# Reading the interface of a minibinder against a family 28 glycosyl transferase

Target, a family 28 glycosyl transferase from Chitinophagaceae (possibly a single domain): MNVFVTIGSQEPFSRLHHLVDELAPEFPALRFLAQTTGSDSFRGRHIEVLSFIPPVAFKKHLEEADLVIAHAGIGTILNVLELQKPLIVFPRLGRLHETRDDHQVATARAFEKQGYLHVAEDGPQLRAHLEAFLQGRLPPAAPIAPHASPGLLESLSEFIGK

Starting minibinder, 64 residues: MTIEDLVEESRKMIGDNLDPEFIREAFEKLVSRGHTPEEIDRKIKSLKSSLELIIFIIMVPASQ

This is the structural model for those sequences.
């Protein structure tokens, strides 16, 4: 089964990549493919790494994935949910200087409360979700339905920026 | 209209999905960028679901 790990396009996410690489030997039935940024020198010992993914190939990797592990970026979350893929979100933490504040944690928890995704904040939680997935016990994401389209994000971005 | 009015309106729509202080900070940031509370209110009322409002509020701090 294919697991696609994505972190957005802008910043490295060393903690997530190392954690997935460390866990991968415990899950031989899962094949991990991790997206990195162009500025990231991360090399997996147990996982496959792609340092540059054109937009067309990125969508193909999402479509082919049986499970997605992602940072808590709103654009990434919505892309995965539109494809109705199981989604584990691993938010960047402000206290670790992975982001400026805890907005990724707030994002992750809000979507979790709505039933759209599963949050992991550390290795044990990520392991538990991977175990549940392999056992067919990771609940499917609720349909995001027509309530959040790509046009919504552009409209909101324009309003917020002005 | 006040930012507190907007926070209360938002809480009616989304409950405890986001902390009131997170919501307030998002609206304060919009006001500091030159939006009026009335403009923010009109934007909120144009949204077609509570999910769209959650996304709107989340995107404000993420836009930096």
């Amino acid at each position: 089964m294919n697991v696609f790990v994505t972190i957005g396009s802008q910043e490295p996410f060393s903690r997530l990549h190392h954690l997935v690489d460390e866990l991968a030997p415990e899950f031989p039935a899962l094949r991990f493919l991790a997206q990195t940024t162009g500025s990231d020198s991360f090399r997996g010992r147990h996982i496959e790494v792609l340092s540059f993914i054109p937009p067309v190939a990125f969508k193909k990797h999402l479509e082919e994935a049986d499970l997605v592990i992602a940072h808590a970026g709103i654009g990434t979350i919505l892309n995965v949910l539109e494809l109705q893929k199981p989604l584990i979100v691993f938010p960047r933490l402000g206290r670790l200087h992975e982001t400026r504040d805890d907005h990724q944690v707030a994002t992750a928890r809000a979507f979790e409360k709505q039933g759209y995704l599963h949050v992991a904040e550390d290795g044990p939680q990520l392991r538990a979700h991977l175990e549940a997935f392999l056992q067919g016990r990771l609940p499917p994401a609720a349909p995001i339905a027509p309530h959040a389209s790509p046009g919504l994000l552009e409209s909101l971005s324009e309003f917020i920026g002005k | 209209m006040t930012i507190e009015d907007l926070v209360e309106e938002s809480r009616k729509m989304i409950g405890d999905n986001l902390d009131p202080e997170f919501i307030r900070e998002a609206f304060e940031k919009l006001v500091s960028r030159g939006h009026t509370p009335e403009e923010i209110d009109r934007k909120i009322k144009s949204l077609k679901s509570s999910l769209e409002l959650i996304i709107f509020i989340i995107m404000v701090p993420a836009s930096q």

In the starting model, the binder's fourth helix lay along a largely hydrophobic target surface, with Ile74, Leu78 and Phe111 on one side and a helix carrying Leu152, Leu153, Leu156, Phe159 and Ile160 on the other. The binder's loops and its second and third helices added contacts, including hydrogen bonds to target Lys113, Gln114 and Ser155. Throughout, residues numbered up to 64 are the binder's, and higher numbers are the target's.

All structures and effects on binding were computed, and none has been tested experimentally. Each variant was built on, and compared with, the best design so far, called the baseline.

## 1. K43F and I54L

The K43F and I54L variant ranked lower than the starting design. In the binder's third helix, Lys43 had rested against target Phe159 and hydrogen-bonded to Ser155. Phenylalanine added contact with Leu156 but could not make that bond. In the fourth helix, Leu54 touched target Ala110 where isoleucine had touched Gln114. Either exchange could have been the costly one.

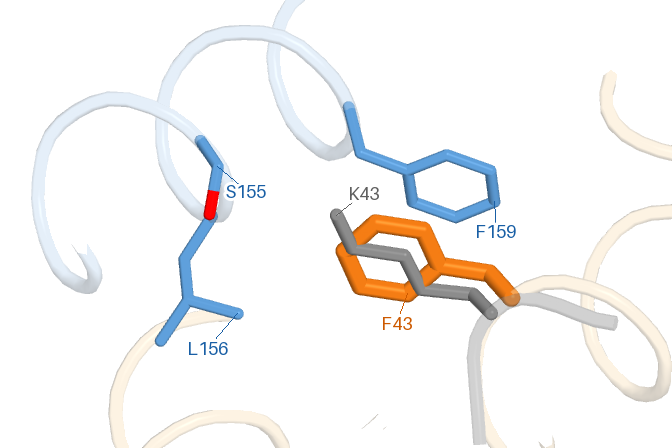
K43F beside target Ser155, Leu156 and Phe159, with the old side chain gray, the new one orange and target residues blue. These views use one predicted model apiece and draw its polar contacts as dashes; only those that persist from model to model count as bonds in the text.

## 2. I54L and V60T

Predicted binding was also reduced when I54L came with V60T. Leu54 again shifted from target Gln114 to Ala110. Further along the fourth helix, Val60 had packed against target Ile160, which threonine only grazed. The two side chains are similar in size, but a hydroxyl is probably a poorer partner than a methyl for isoleucine.

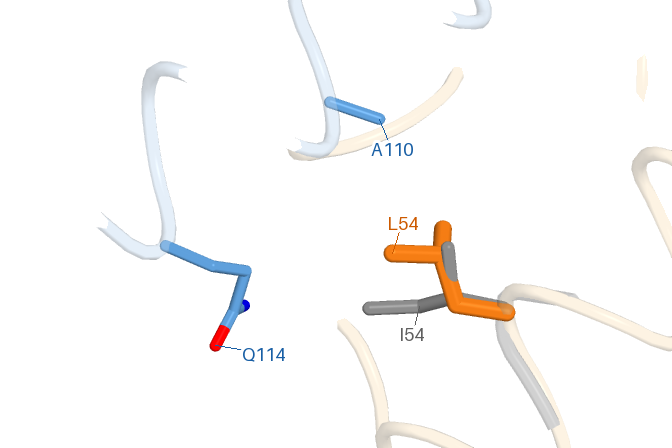
I54L with target Ala110 and Gln114.

## 3. H35K and F56L

With H35K and F56L, computed binding went up, and both substitutions entered the baseline. At binder loop position 35, lysine preserved histidine's packing and backbone hydrogen bond with target Phe159 but dropped the contact with Lys162. In the fourth helix, Leu56 kept target Leu156 and Ile160 and released Phe159, which binder Leu30 now touched. Binder Lys48 also gained a bond to the backbone of target Ala145. The smaller leucine may have let the helices settle together, though its effect was not isolated.

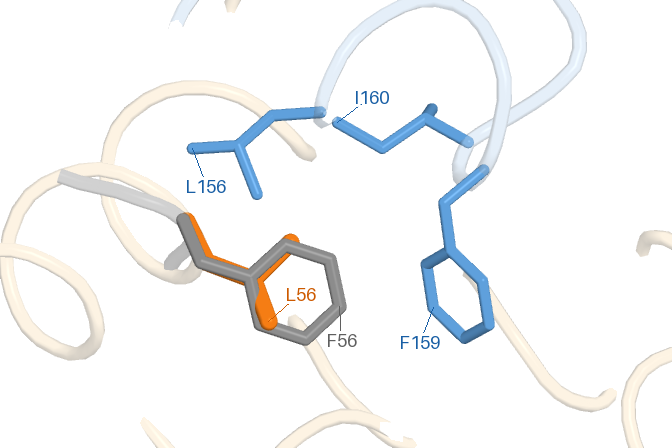
F56L among target Leu156, Phe159 and Ile160.

## 4. L18F and K43F

Combining L18F with K43F reduced predicted binding relative to the new baseline. Phe18, in a binder loop, made firmer contact with target Ala110 than leucine had. Phe43 once more traded the hydrogen bond to target Ser155 for contact with Leu156. Lysine may suit this spot because its aliphatic stem can cover Phe159 while its amine reaches the serine.

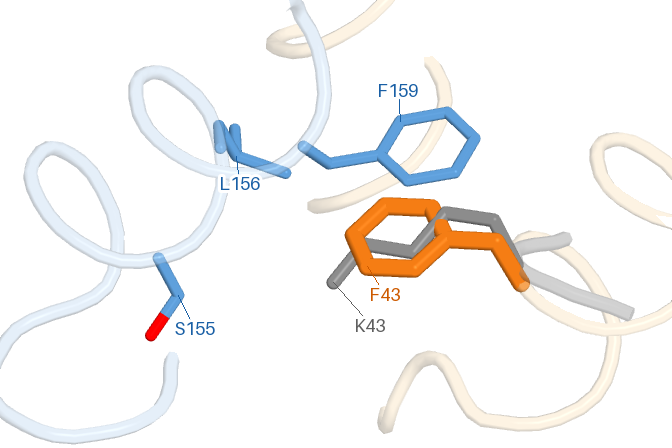
K43F near target Ser155, Leu156 and Phe159.

## 5. K43M and E52W

Computed binding went down sharply with K43M and E52W. In the baseline, Glu52 of the binder's fourth helix hydrogen-bonded to both the backbone and side chain of target Ser149. Tryptophan reached Leu156 but made neither bond, and binder Lys48 and Ser49 lost their bonds to the same target loop. Met43 also gave up Ser155. Extra hydrophobic contact apparently could not repay the loss of this polar network.

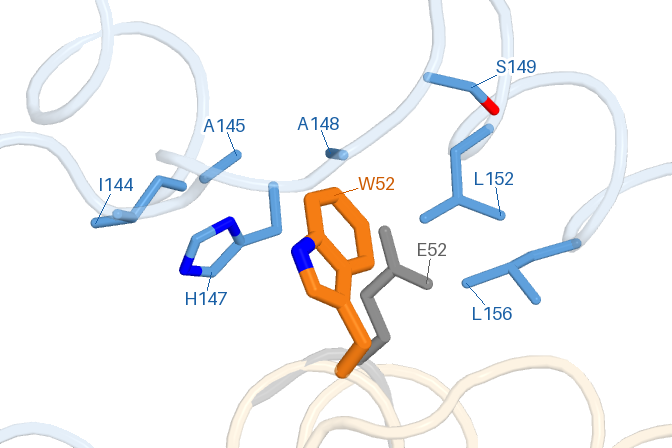
E52W with target His147, Ala148, Ser149, Leu152 and Leu156.

## 6. E39Q and I54E

The variant carrying E39Q and I54E ranked lower. Binder position 39, in the third helix, stayed at the fringe of target Phe159. Glu54 replaced packing against target Gln114 with a hydrogen bond, but binder Asn17 lost its own bond to that glutamine, and Lys48 lost its bonds to the target backbone. The new bond may simply have displaced an existing one while adding a charge to desolvate.

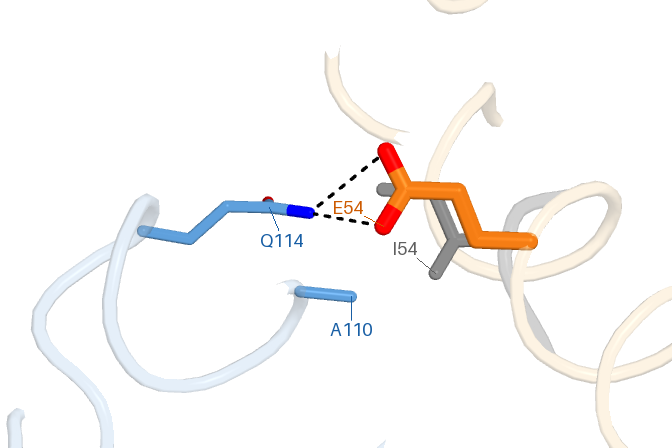
I54E beside target Ala110 and Gln114.

## 7. L56F and M59D

Predicted binding was greatly reduced by L56F and M59D. From the binder's fourth helix, Met59 had spanned target Leu153, Leu156, Ser157 and Ile160, whereas aspartate kept only Ile160. Phe56 recovered its original contacts. Reverting that residue may have contributed, but a short carboxylate facing a leucine-rich surface is the likelier cause.

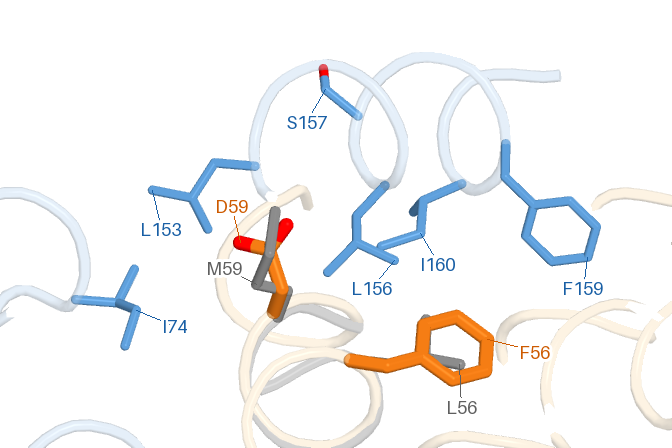
M59D and L56F with target Leu153, Leu156, Ser157, Phe159 and Ile160.

## 8. N17S and P61M

N17S and P61M improved predicted binding and were carried forward. In the binder loop, Ser17 kept the hydrogen bond to target Gln114 while shedding asparagine's packing against Lys113 and Gln114. Near the end of the fourth helix, the backbone of Met61 formed a bond to target Arg100, although binder Lys29 now lay close to that like charge. Removing proline may have freed the backbone to adjust, but the substitutions were not tested separately.

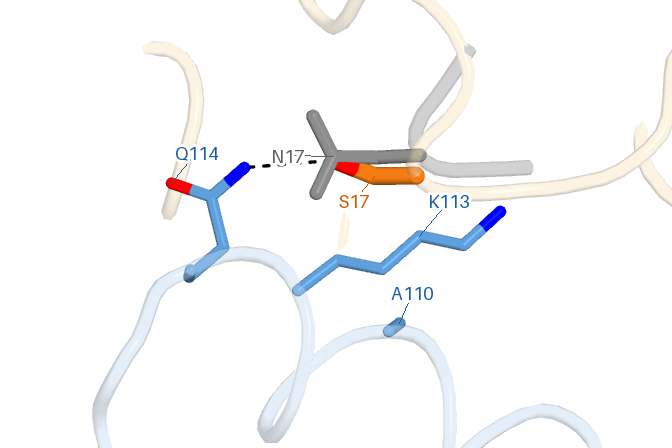
N17S near target Ala110, Lys113 and Gln114.

## 9. L56Q and M61E

With L56Q and M61E, the design ranked far lower. It could not be placed reliably on the target, so there were no new contacts to interpret. Binder Leu56 had covered target Leu156 and Ile160, where a polar amide would plausibly fit badly. Glutamate at 61 might have seemed a partner for Arg100, but the earlier bond there had come from the backbone.

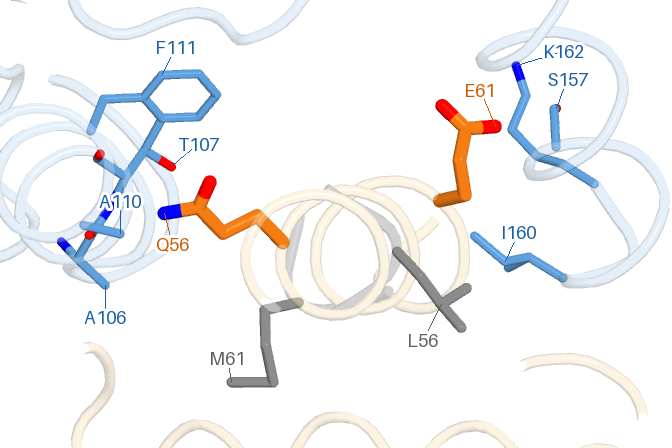
L56Q and M61E laid onto the earlier design's pose, with target residues including Phe111, Ser157 and Ile160.

## 10. K35M and L56M

K35M and L56M sent computed binding steeply down. Again no dependable arrangement of the complex emerged. Both binder positions had faced the target helix bearing Leu156, Phe159 and Ile160. Methionine removed a charge at 35 and put a flexible chain in place of a branched one at 56, but which mattered is unresolved.

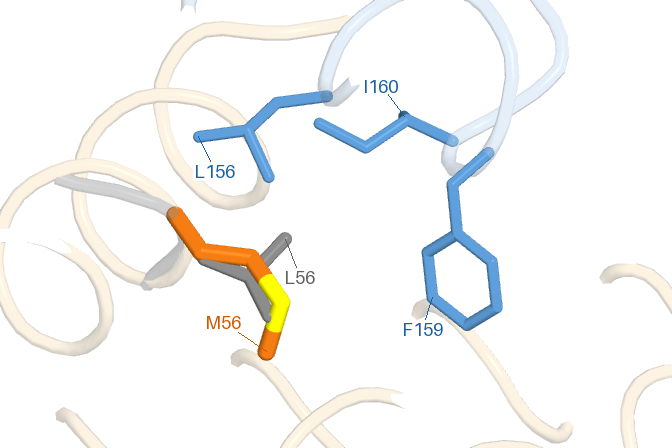
L56M overlaid on the earlier design's pose, with target Leu156, Phe159 and Ile160.

## 11. L30F and S63A

Predicted binding was reduced with L30F and S63A. In the binder's second helix, Phe30 touched target Phe159 and Ile160 just as leucine had, and Ala63, in the tail, retained the backbone bond to target Arg100. The contacts do not explain the decline.

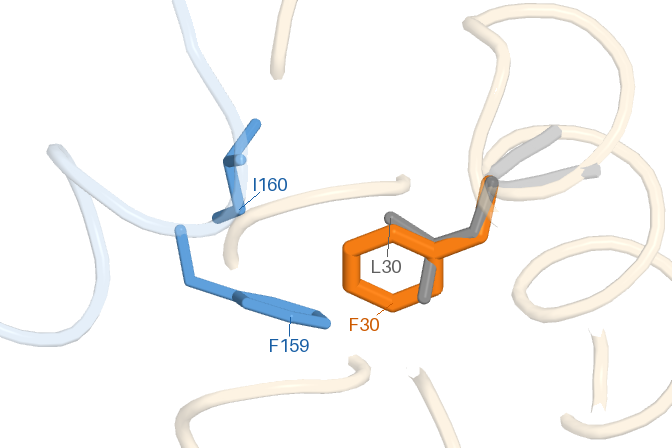
L30F against target Phe159 and Ile160.

## 12. A62Y and S63Y

The double tyrosine variant, A62Y and S63Y, ranked far lower. At the binder's C-terminal end, both original residues had bonded to target Arg100 through their backbones. The tyrosines packed against His103, with Tyr62 also reaching Asp101 and Ala106, but both bonds disappeared and binder Phe22 lost His103 and Ala106. The rings probably crowded out interactions that small residues had allowed.

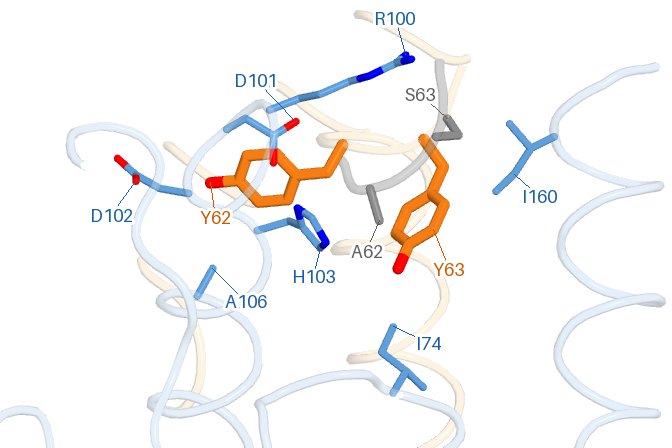
A62Y and S63Y with target Arg100, Asp101, His103 and Ala106.

## 13. K48N and A62L

Computed binding went down a long way with K48N and A62L. From a binder loop, Lys48 had reached the backbone of target Ala145 and Pro146, while the shorter asparagine merely brushed Ser149. Leu62 still touched target His103, but neither it nor Met61 kept a backbone bond to Arg100. Polar anchors were thus lost at both ends of the fourth helix, which may explain the size of the drop.

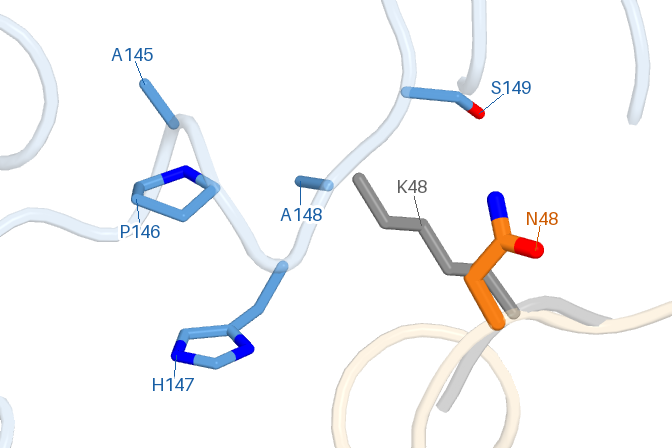
K48N beside the target loop from Ala145 to Ser149.

## 14. R33F and M59I

R33F together with M59I ranked lower than the baseline. Phe33, in the binder's second helix, gained packing against target Ile160 and Lys162. Ile59 held Leu153, Leu156 and Ile160 but no longer reached Ser157, and binder Met61 lost its bond to Arg100. This hints that methionine's length and flexibility matter along with its hydrophobicity.

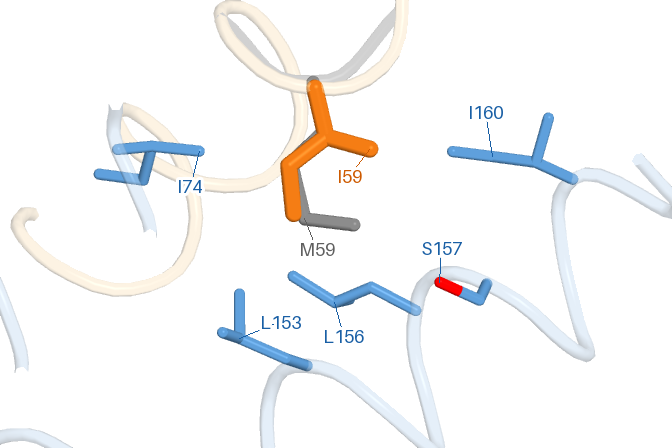
M59I among target Ile74, Leu153, Leu156, Ser157 and Ile160.

## 15. M59Y and A62T

A large reduction in predicted binding followed M59Y and A62T. Tyr59 touched the same target residues as methionine, yet binder Ile55 lost Leu156 and Leu30 lost Ile160, as though the ring had wedged the surfaces apart. Thr62 gave up the backbone bond to target Arg100 and most of the contact with His103. Added bulk at either position could be responsible.

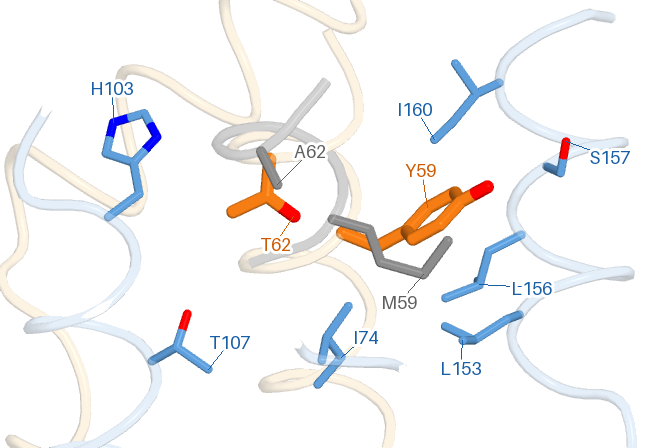
M59Y and A62T with target His103, Thr107, Leu153, Leu156 and Ile160.

## 16. L18M and L51M

Computed binding went down with L18M and L51M. Binder Met18 kept target Ala110 but lost Ala106. Early in the fourth helix, Met51 kept target Phe111, Tyr116 and His147 but lost Ile144, and nearby Lys48 lost its bonds to the target backbone. Several modest losses may have added up.

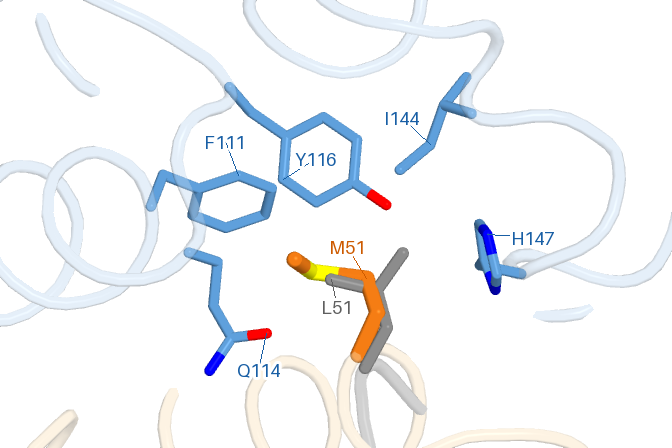
L51M with target Phe111, Tyr116, Ile144 and His147.

## 17. F22Y and I58L

The F22Y and I58L variant ranked higher and became the baseline. In the binder's fourth helix, Ile58 had touched target Thr107 and Phe111, and leucine extended that patch to Ala106 and Ala110. Tyr22, in the second helix, kept Ala106 and released His103. Target Ile74 changed partners from Ile55 to Met59, and binder Leu51 lost Phe111. Moving the branch point outward at 58 may have fitted the alanine-lined surface better, although the tyrosine could share the credit.

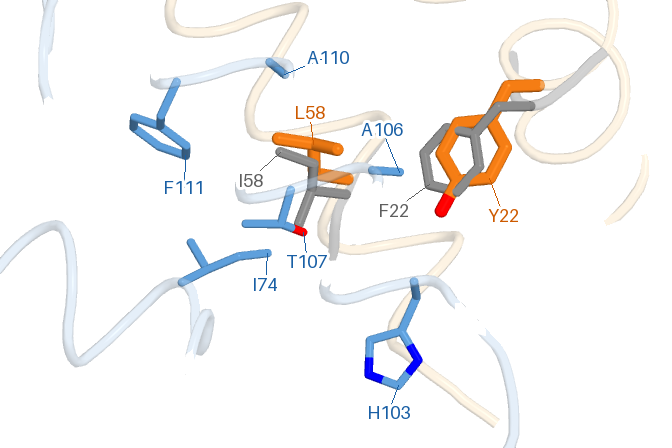
I58L and F22Y with target His103, Ala106, Thr107, Ala110 and Phe111.

## 18. R33E and L51M

Predicted binding was essentially unchanged by R33E and L51M, so neither was kept. Binder position 33 hardly met target Ile160 with either charge. Met51 added target Phe111 and Gln114 to its contacts, while binder Lys48 lost its bonds to the target backbone and Glu52 lost Ala148. Gains and losses may have cancelled.

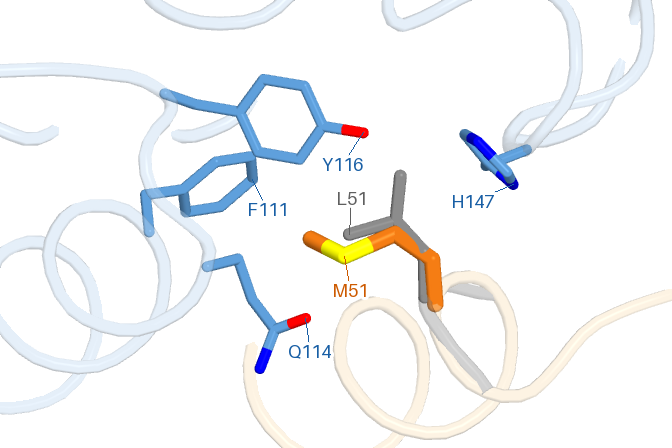
L51M near target Phe111, Gln114, Tyr116 and His147.

## 19. L18F and L58S

L18F and L58S left computed binding about level, and the baseline stood. Binder Ser58 surrendered target Ala106, Ala110 and Phe111 but hydrogen-bonded to Thr107. Phe18 now covered both alanines, and binder Leu51 and Ile54 picked up Phe111. Neighboring side chains seem to have taken over the surface that leucine vacated.

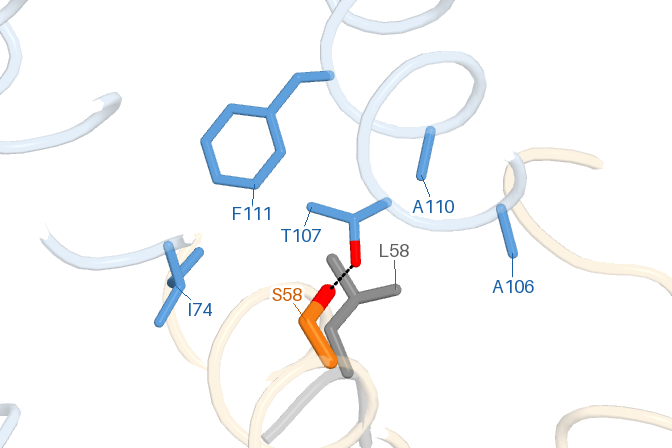
L58S with target Ala106, Thr107, Ala110 and Phe111.

## The resulting design

The best design overall was variant 17: MTIEDLVEESRKMIGDSLDPEYIREAFEKLVSRGKTPEEIDRKIKSLKSSLELIILILMVMASQ

It carried N17S, F22Y, H35K, F56L, I58L and P61M, ranked far higher than the starting design, and had a confidently predicted interface.

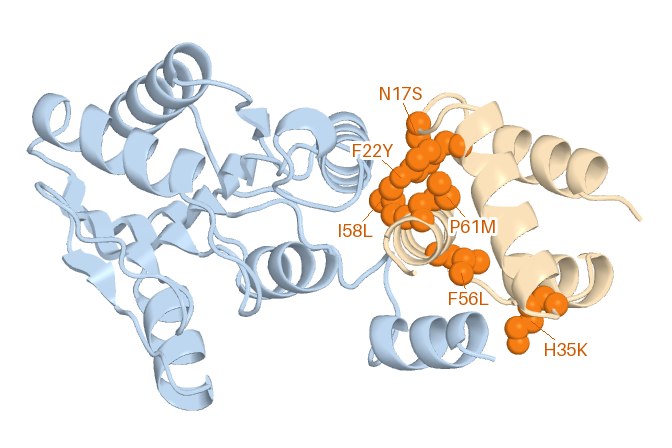
The final complex, with the target pale blue, the binder pale orange and side chains that differ from the start as orange spheres.

## What this target wants from a binder

The predictions favor an aliphatic face on the binder's fourth helix, with Ile55, Leu56, Met59 and Val60 covering target Ile74, Leu78, Phe111 and the helix from Leu152 to Ile160. Position 59 appears to need a long, flexible hydrophobic chain, since variants with aspartate, isoleucine or tyrosine all ranked lower. Leucine was the preferred residue at 56. It also suited 58, although serine was tolerated there when Phe18 covered target Ala106 and Ala110.

Around that core, the predictions favor polar anchors: binder Lys43 to target Ser155, Glu52 to Ser149, Ser17 to Gln114, and Lys35 to the Phe159 backbone. The bonds from binder Lys48 to the backbone of Ala145 and Pro146 also look useful, though one variant lost them at no net cost. A small residue at binder position 62 seems to help the nearby backbone approach target Arg100.

The models argue against trading these anchors for hydrophobic bulk, putting polar groups at binder positions 56, 59 or 60, and enlarging Ala62. Because every variant carried two substitutions, these preferences remain inferences about individual positions.